# Substitutions in a minibinder against dihydroxyacetone kinase

A tyrosine at the end of a helix stands out on this target, a dihydroxyacetone kinase from Gammaproteobacteria, because it meets the binder with both its side chain and its backbone. Nearby, an extended target strand pairs with the last strand of the 92-residue minibinder. All structures and effects here come from a prediction model, and real binding may differ.

Target sequence: MRWLCSPKSWPTPALKDNLAYLIGPAPLVSALDMKGFSLTLLKLNDLFEKALHEEVETLGWQKPVAFAPLRTQEHSAIHDRVEFTPSANPQVGEYVSVVTKTLIQLENRLNALDAKVGDGDTGSTFAQGAREIAQRLEENNLPLNDVSTLLLLVGERLATVMGGSSGVLMSIFFTAAGQKLHDGQSLADALLSGLAQMKQYGGADLGDRTLIDALQPALETLQKNDLQAAAQAAQQGAEATARMGKAGAGRSSYVNKENLDGVMDPGAVAVQRCLRPW

Starting binder: LELTFELEPGDVLLITITVIDPDDAAVQVIALLNGRIVDVVRLETGESVTFLFFNFPDATEPTEVDILIRNNPEDGRQPVRIRIDIRERRAN

The two are predicted to dock like this:
């Protein structure tokens, strides 16, 4: 179990310096079919503190336990920068241009799909990453003749400009692929290695209704050097995500979302559309 | 930067991460639970985030917590100083 607070809405200095006691974790409240947890913060005065230490006969009540003394550490966070020399390559530049333009143009469409199944921001998240790369392409500020370094740079920039878990997972994908390509793997094998890392950190696999459902079949097909077949595999994978929503609606452990039937995953659509022009 | 914590059943971990300097710096804080990403937070200089982790007292296995902190270096950027405040409650 974890908990996160924004600095604007969370009194971090108060928590850092002023926590006296912890009670629990414990099952203090029981209700049928209740899922979740509760966190209560109590500002102490002398009366409340004295009351918290009273002996009680109620089952389930746990005594306050003092936290260990605050430990403070200071560190320096440095990432090795991706060093590169800008270079031109018309074929690679065209691939980058088509992919980035496609994602930018799809922003509203992917957001509309995402709104049916999620938060409605997947298209904007991808477009943010695409705009960063497209701007660098227009400025001739990419190592287009060094694909391994290009992938590493893309991973670095996506982590910076894309928000949330999507940006981190895409960064993992491109960074791992770039390193494997540098190490001498073929492009297809390097990309599959990146996908394996992304799956590990994201905890998703085929059938989980994500971009992986389009990307993995495409990359496995790409090992045979047939880009058109890879595009078809991505399309089939994306289309299959619409059926996963239908199959998932029958699960007893999930609330049935009536808008999932027939709706493709927006990430899978993005993958399919980036491969379609080829 | 990577920080790793192992929580035995009943352990509690409260971590506050604060970006100290330089001015106008930013980092990405990535929280992992048992090897999976569970949160991603962007912090600018002067900002903080607090995570609360715990393992249930009746758990059969430890829980691994990893905190990864990444800056996004651009040309001319300096190292980013981070303060980590740790409060623990160990079951034993």
């Amino acid at each position: 179990m974890r908990w996160l607070c924004s600095p604007k809405s969370w009194p971090t200095p108060a928590l850092k310096d002023n926590l006296a006691y912890l009670i629990g974790p414990a099952p203090l409240v029981s209700a049928l079919d209740m899922k979740g947890f509760s966190l209560t913060l109590l500002k102490l005065n002398d009366l409340f503190e004295k009351a918290l230490h009273e002996e009680v006969e109620t089952l389930g009540w746990q005594k306050p336990v003092a936290f260990a003394p605050l430990r403070t550490q200071e560190h320096s966070a440095i990432h090795d920068r991706v060093e590169f020399t800008p270079s031109a390559n018309p074929q690679v530049g065209e691939y980058v241009s088509v992919v980035t333009k496609t994602l930018i143009q799809l922003e509203n469409r992917l957001n509309a799909l995402d709104a049916k199944v999620g938060d409605g921001d997947t298209g904007s998240t991808f477009a943010q990453g695409a705009r960063e790369i497209a701007q660098r392409l227009e400025e001739n500020n990419l190592p287009l003749n060094d694909v391994s370094t290009l992938l590493l740079l893309v991973g670095e920039r996506l982590a910076t400009v894309m928000g949330g878990s999507s940006g981190v997972l895409m960064s993992i994908f491109f960074t791992a692929a770039g390193q494997k390509l540098h190490d001498g793997q073929s492009l297809a094998d390097a990309l599959l290695s990146g996908l394996a890392q992304m799956k590990q950190y994201g905890g998703a696999d085929l059938g989980d209704r994500t971009l992986i459902d389009a990307l993995q079949p495409a990359l496995e097909t790409l090992q045979k050097n047939d880009l058109q077949a890879a595009a078809q595999a991505a399309q089939q994978g994306a289309e299959a995500t619409a059926r996963m929503g239908k199959a998932g609606a029958g699960r007893s452990s999930y609330v049935n979302k009536e808008n999932l039937d027939g709706v493709m995953d927006p990430g899978a659509v993005a993958v399919q559309r980036c491969l379609r022009p080829w | 930067l990577e920080l790793t914590f192992e929580l035995e059943p009943g352990d509690v971990l409260l971590i506050t991460i604060t970006v100290i300097d330089p001015d106008d710096a930013a980092v990405q804080v990535i929280a992992l639970l048992n090897g999976r990403i569970v949160d991603v937070v962007r912090l600018e200089t002067g900002e903080s985030v607090t995570f609360l982790f715990f393992n249930f007292p009746d758990a059969t296995e430890p829980t691994e917590v990893d905190i990864l902190i990444r800056n996004n270096p651009e040309d001319g950027r300096q190292p980013v100083r981070i303060r980590i405040d740790i409060r623990e409650r160990r079951a034993n």

Each candidate is made from the current lead and compared with it.

## The binder's sheet and the patch around target Tyr201

The first candidate changes binder Leu3 to Gln and Leu52 to Ile. Leu3 only grazes target Gln73 and His75, and Leu52 brushes target Trp3. The pair is predicted to strengthen binding and becomes the current lead. Gln3 remains in light contact with the same residues, Ile52 has no consistent partner, and binder Arg77 and Arg89 gain polar contacts elsewhere. Neither site explains the gain, and neither substitution can be credited alone.

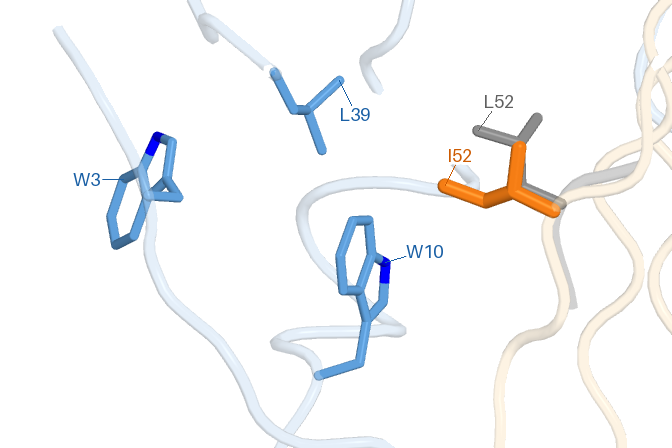
Leu52 to Ile near target Trp3, Trp10 and Leu39, with the old side chain gray, the new one orange and target residues blue. In every panel, a dashed line is a polar contact in that particular model; the text counts only contacts that most of the models share.

Next comes binder Ile37 to Tyr. The isoleucine rests against target Val168, Leu169 and Tyr201, and shares a backbone hydrogen bond with Tyr201. The substitution is predicted to be severely deleterious. The model cannot place this binder reliably, so there are no new contacts to read. The ring may be too large for the patch, or its hydroxyl poorly accommodated.

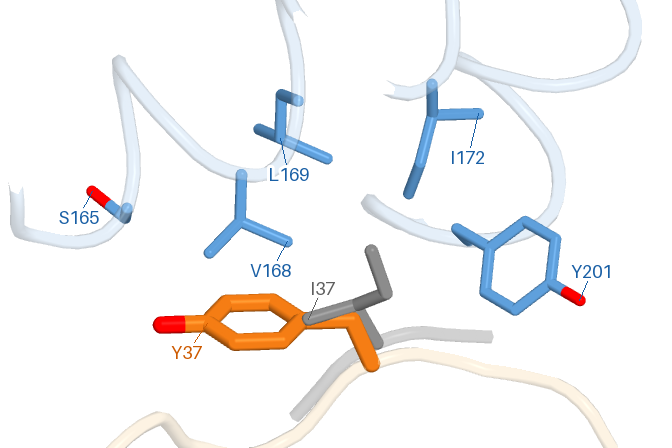
Ile37 to Tyr, with target Ser165, Val168, Leu169, Ile172 and Tyr201.

Binder Ile37 to Phe replaces the same hydrophobic contacts with a ring that has no hydroxyl. This too is expected to hurt badly, and again no trustworthy complex emerges. The hydroxyl alone therefore cannot be the problem. More likely, the patch suits a compact, branched side chain and lacks room for an aromatic one.

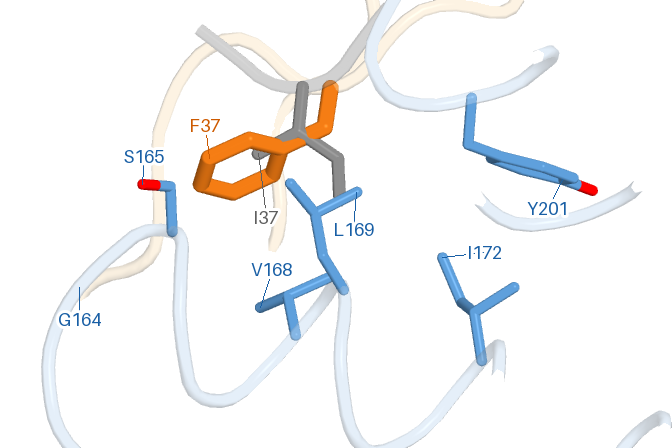
Ile37 to Phe, with target Gly164, Ser165, Val168, Leu169, Ile172 and Tyr201.

## The strand pairing and its surroundings

Binder Asp85, on the last strand, lies against target Lys16 and Leu70, forms a salt bridge with Lys16 and hydrogen-bonds to Thr72. Changing Asp85 to Asn is predicted to weaken binding. Asparagine keeps the packing and the bond to Thr72 but loses the salt bridge. Since the two side chains are almost the same shape, the missing charge is the likely cause.

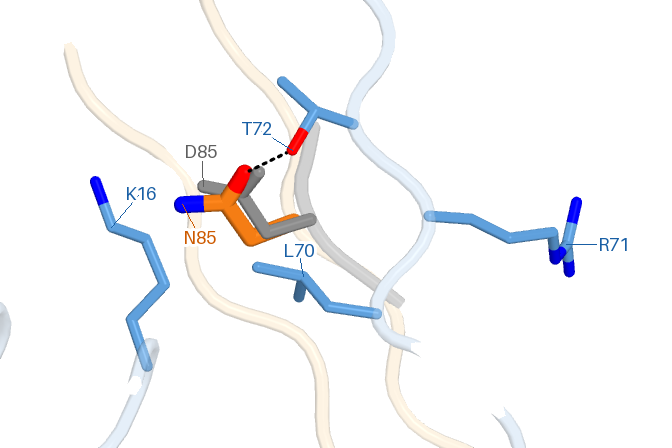
Asp85 to Asn, with target Lys16, Leu70, Arg71 and Thr72.

The next candidate takes binder Gln28 to Trp, at a position that hydrogen-bonds to the backbone of target Ala159. It is predicted to be harmful. The indole lies against target Gly163 without making that bond, and binder Ile37 loses touch with target Leu169, although new contacts appear along the target's N-terminal strand. An exposed backbone group probably gains more from a slim polar partner than from bulk.

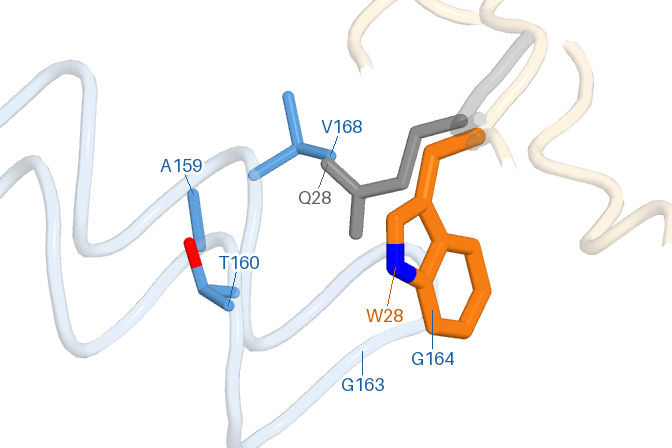
Gln28 to Trp, with target Ala159, Thr160, Gly163, Gly164 and Val168.

Two binder loops change together with Pro57 to Ala and Asn72 to Ser. The old residues make only faint contact with target Pro25 and Thr160, respectively. The combination is expected to hurt. Ala57 has no stable contact, Ser72 still skims Thr160, and binder Arg70 lets go of target His79. Altered loop shape could be responsible, but the two effects cannot be separated.

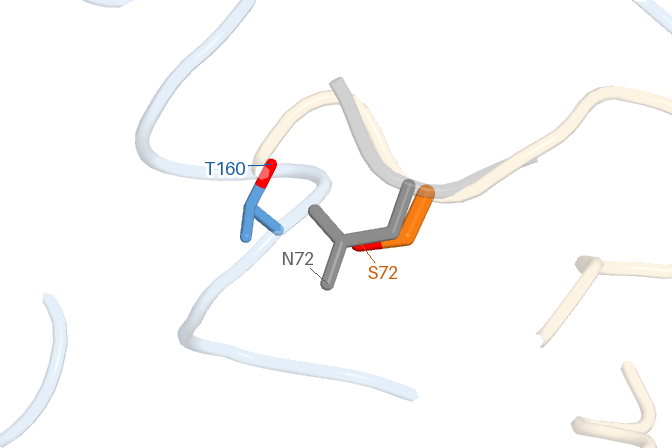
Asn72 to Ser beside target Thr160.

Another pair is binder Arg36 to Asp and Arg42 to Met. Arg36 leans on target Gly203, while Arg42 has no regular partner at this stage. Binding is predicted to weaken sharply, and the binder's placement becomes uncertain. Two positive charges disappear, and aspartate, a poor strand former, lands next to Ile37. Either change could matter, and no contacts are available to decide between them.

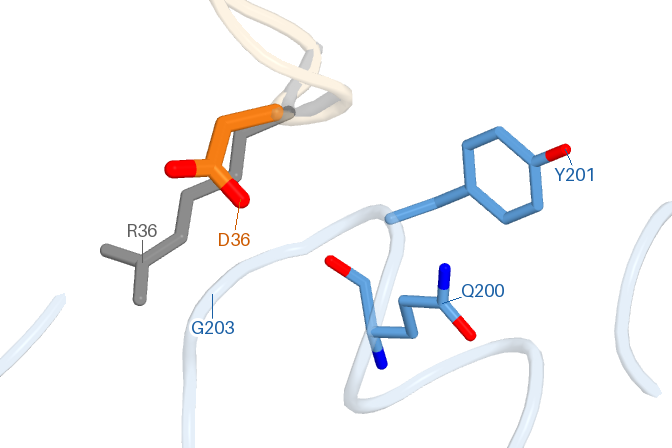
Arg36 to Asp, laid onto the earlier design's pose, with target Gln200, Tyr201 and Gly203.

Binder Leu14 sits against target Phe67. For Leu14 to Arg, the predicted effect is deleterious. Arginine still touches Phe67 and adds a hydrogen bond to the backbone of target Lys16, but binder Arg87 loses its bond to the backbone of target Leu19. The new charge may crowd a region that Arg87 already serves, making leucine the better neighbour.

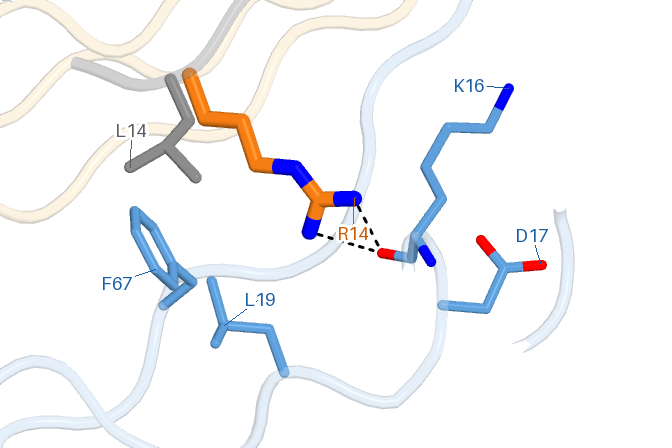
Leu14 to Arg, with target Lys16, Asp17, Leu19 and Phe67.

## Around target His75, His79 and Arg157

In the current lead, binder Pro73 nestles against target His79, Glu156 and Thr160, and its backbone hydrogen-bonds to target Arg81. Pro73 to Asn is predicted to be beneficial and is carried forward. Asparagine keeps the backbone bond but gives up the packing. Binder Arg70 now bonds to the backbone of target Glu156, though it also approaches the like-charged target Arg81, and binder Glu74 moves away from target Glu132. Removing the rigid proline may let the loop settle more comfortably.

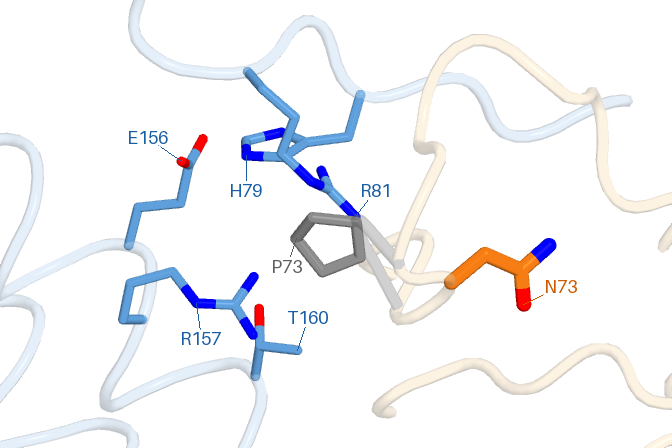
Pro73 to Asn, with target His79, Arg81, Glu156, Arg157 and Thr160.

Binder Ile82 to His alters a strand position that engages the target only through backbone pairing with His75. It is expected to help, and this candidate takes over as the current lead. The pairing survives, while the imidazole hydrogen-bonds to the backbone of target His75 and lies along His75, Ser76 and Ala77. A flat, polar ring seems well suited to this stretch, where it can both pack and bond.

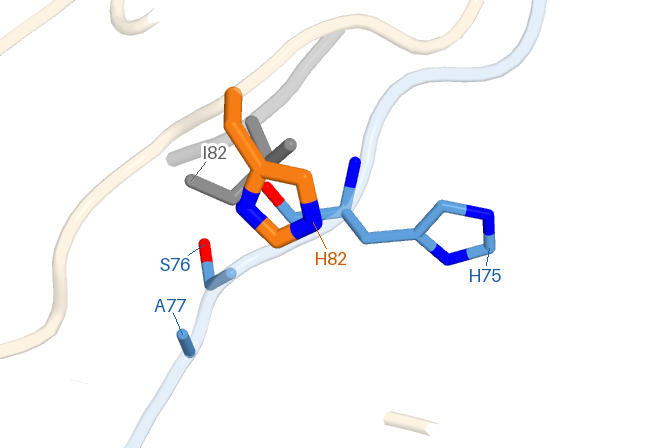
Ile82 to His, with target His75, Ser76 and Ala77.

Binder Glu74 forms a salt bridge with target Arg157, and Glu74 to Arg reverses its charge. The predicted result is neutral, so the current lead stays. Arg74 bonds to Arg157 through its backbone, and both touches target Thr160 and bonds to that residue's backbone. Meanwhile, binder Arg70 loses its contacts with target Glu156, Ala159 and Thr160. The gains and losses probably cancel.

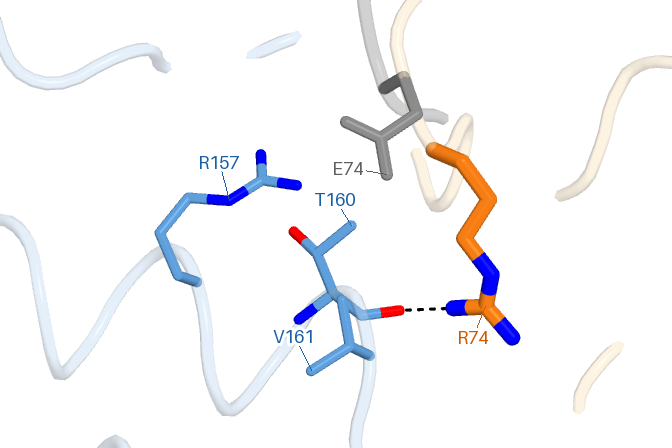
Glu74 to Arg, with target Arg157, Thr160 and Val161.

The following candidate combines binder Glu74 to Arg, again at the Arg157 salt bridge, with Ala59 to Glu, at a loop position with no lasting target contact. Together they are predicted to be harmless but no improvement, and are not kept. Glu59 finds no partner, the backbone of Arg74 bonds to target Arg81 and Arg157, and binder Arg70 loses the same contacts as before. This loop appears able to trade one polar network for another.

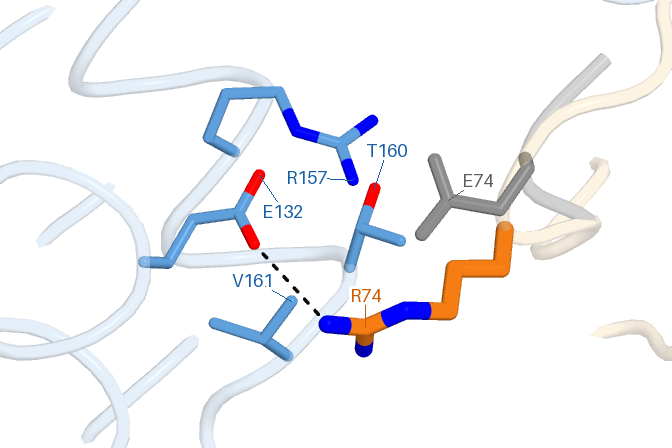
Glu74 to Arg in the double substitution, with target Glu132, Arg157, Thr160 and Val161.

## The target's N-terminus and the rim near Ile78

Binder Phe54 now covers target Met1 and Arg2 and pairs with the backbone of Arg2. Phe54 to Leu is predicted to leave binding about unchanged, and the current lead keeps its phenylalanine. Leucine preserves the pairing and the contact with Arg2, exchanging Met1 for target Pro25. An aromatic ring seems unnecessary here.

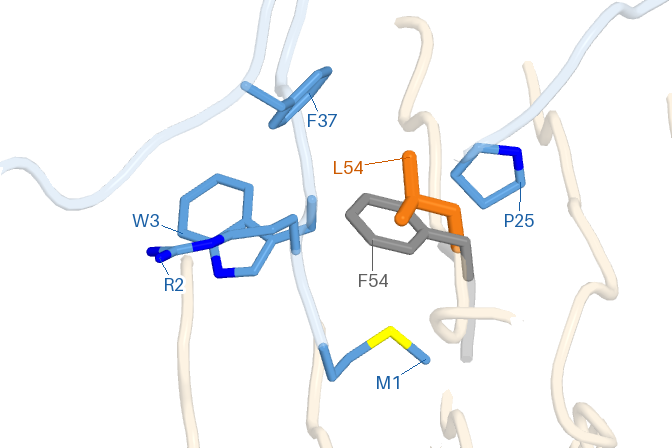
Phe54 to Leu, with target Met1, Arg2, Trp3, Pro25 and Phe37.

Binder Leu43 to Met comes together with Pro79 to Val. Leu43 just reaches target Lys8, and Pro79 rests on target Ile78. The model predicts that this pair is harmful. Met43 has no persistent contact, Val79 touches target Ser76 as well as Ile78, and binder Asp85 slips off target Leu70. The proline may help shape the entry into the last strand, but the contacts do not settle which substitution is responsible.

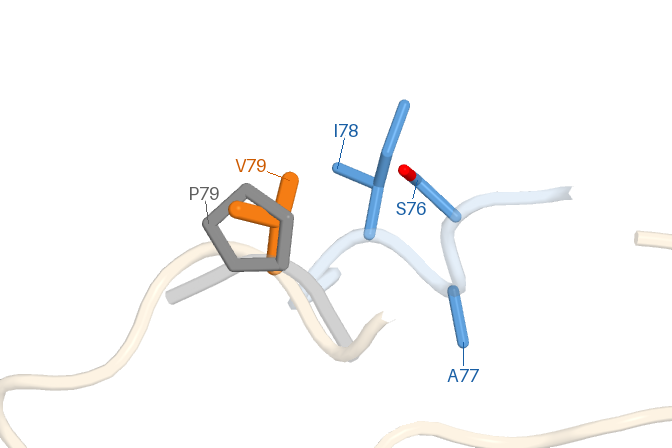
Pro79 to Val, with target Ser76, Ala77 and Ile78.

## The whole interface

The best design overall carries Leu3 to Gln, Leu52 to Ile, Pro73 to Asn and Ile82 to His. Its interface is modelled with confidence, and it is predicted to bind far better than the starting design. In this complex, binder Gln3 hydrogen-bonds to target Gln73 and His75, and binder Ile52 pairs with the backbone of target Leu4.

Final binder: LEQTFELEPGDVLLITITVIDPDDAAVQVIALLNGRIVDVVRLETGESVTFIFFNFPDATEPTEVDILIRNNNEDGRQPVRHRIDIRERRAN

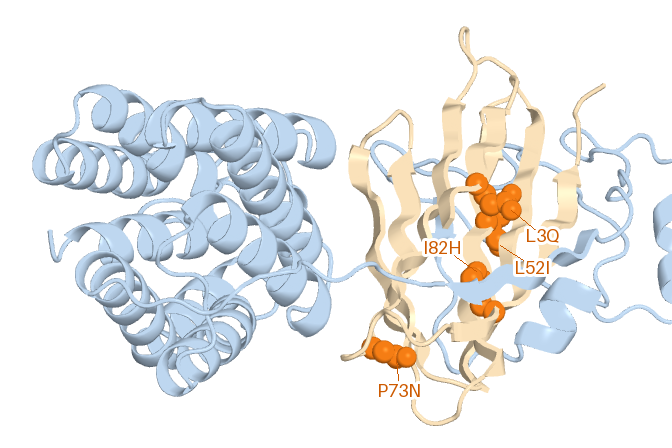
The whole final complex, with the target pale blue, the binder pale orange and side chains that differ from the start as orange spheres.

The predictions favor a binder that pairs its backbone with the target at Ala68 to Ala77 and at Arg2 to Ser6, and that places a compact hydrophobic residue, Ile37, against target Val168, Leu169 and Tyr201. Around this frame they favor a negative charge at binder position 85 for target Lys16, a glutamine at 28 for the backbone of target Ala159, a leucine at 14 for target Phe67, and a histidine at 82 along target His75 to Ala77. Asparagine is preferred to proline at binder position 73, while 54 accepts Phe or Leu and 74 accepts Glu or Arg.

In the binder, they argue most strongly against aromatic rings at 37 and against changing Arg36 to Asp together with Arg42 to Met. They also disfavor tryptophan at 28, arginine at 14, neutralizing Asp85, and the paired substitutions that remove Pro57 or Pro79.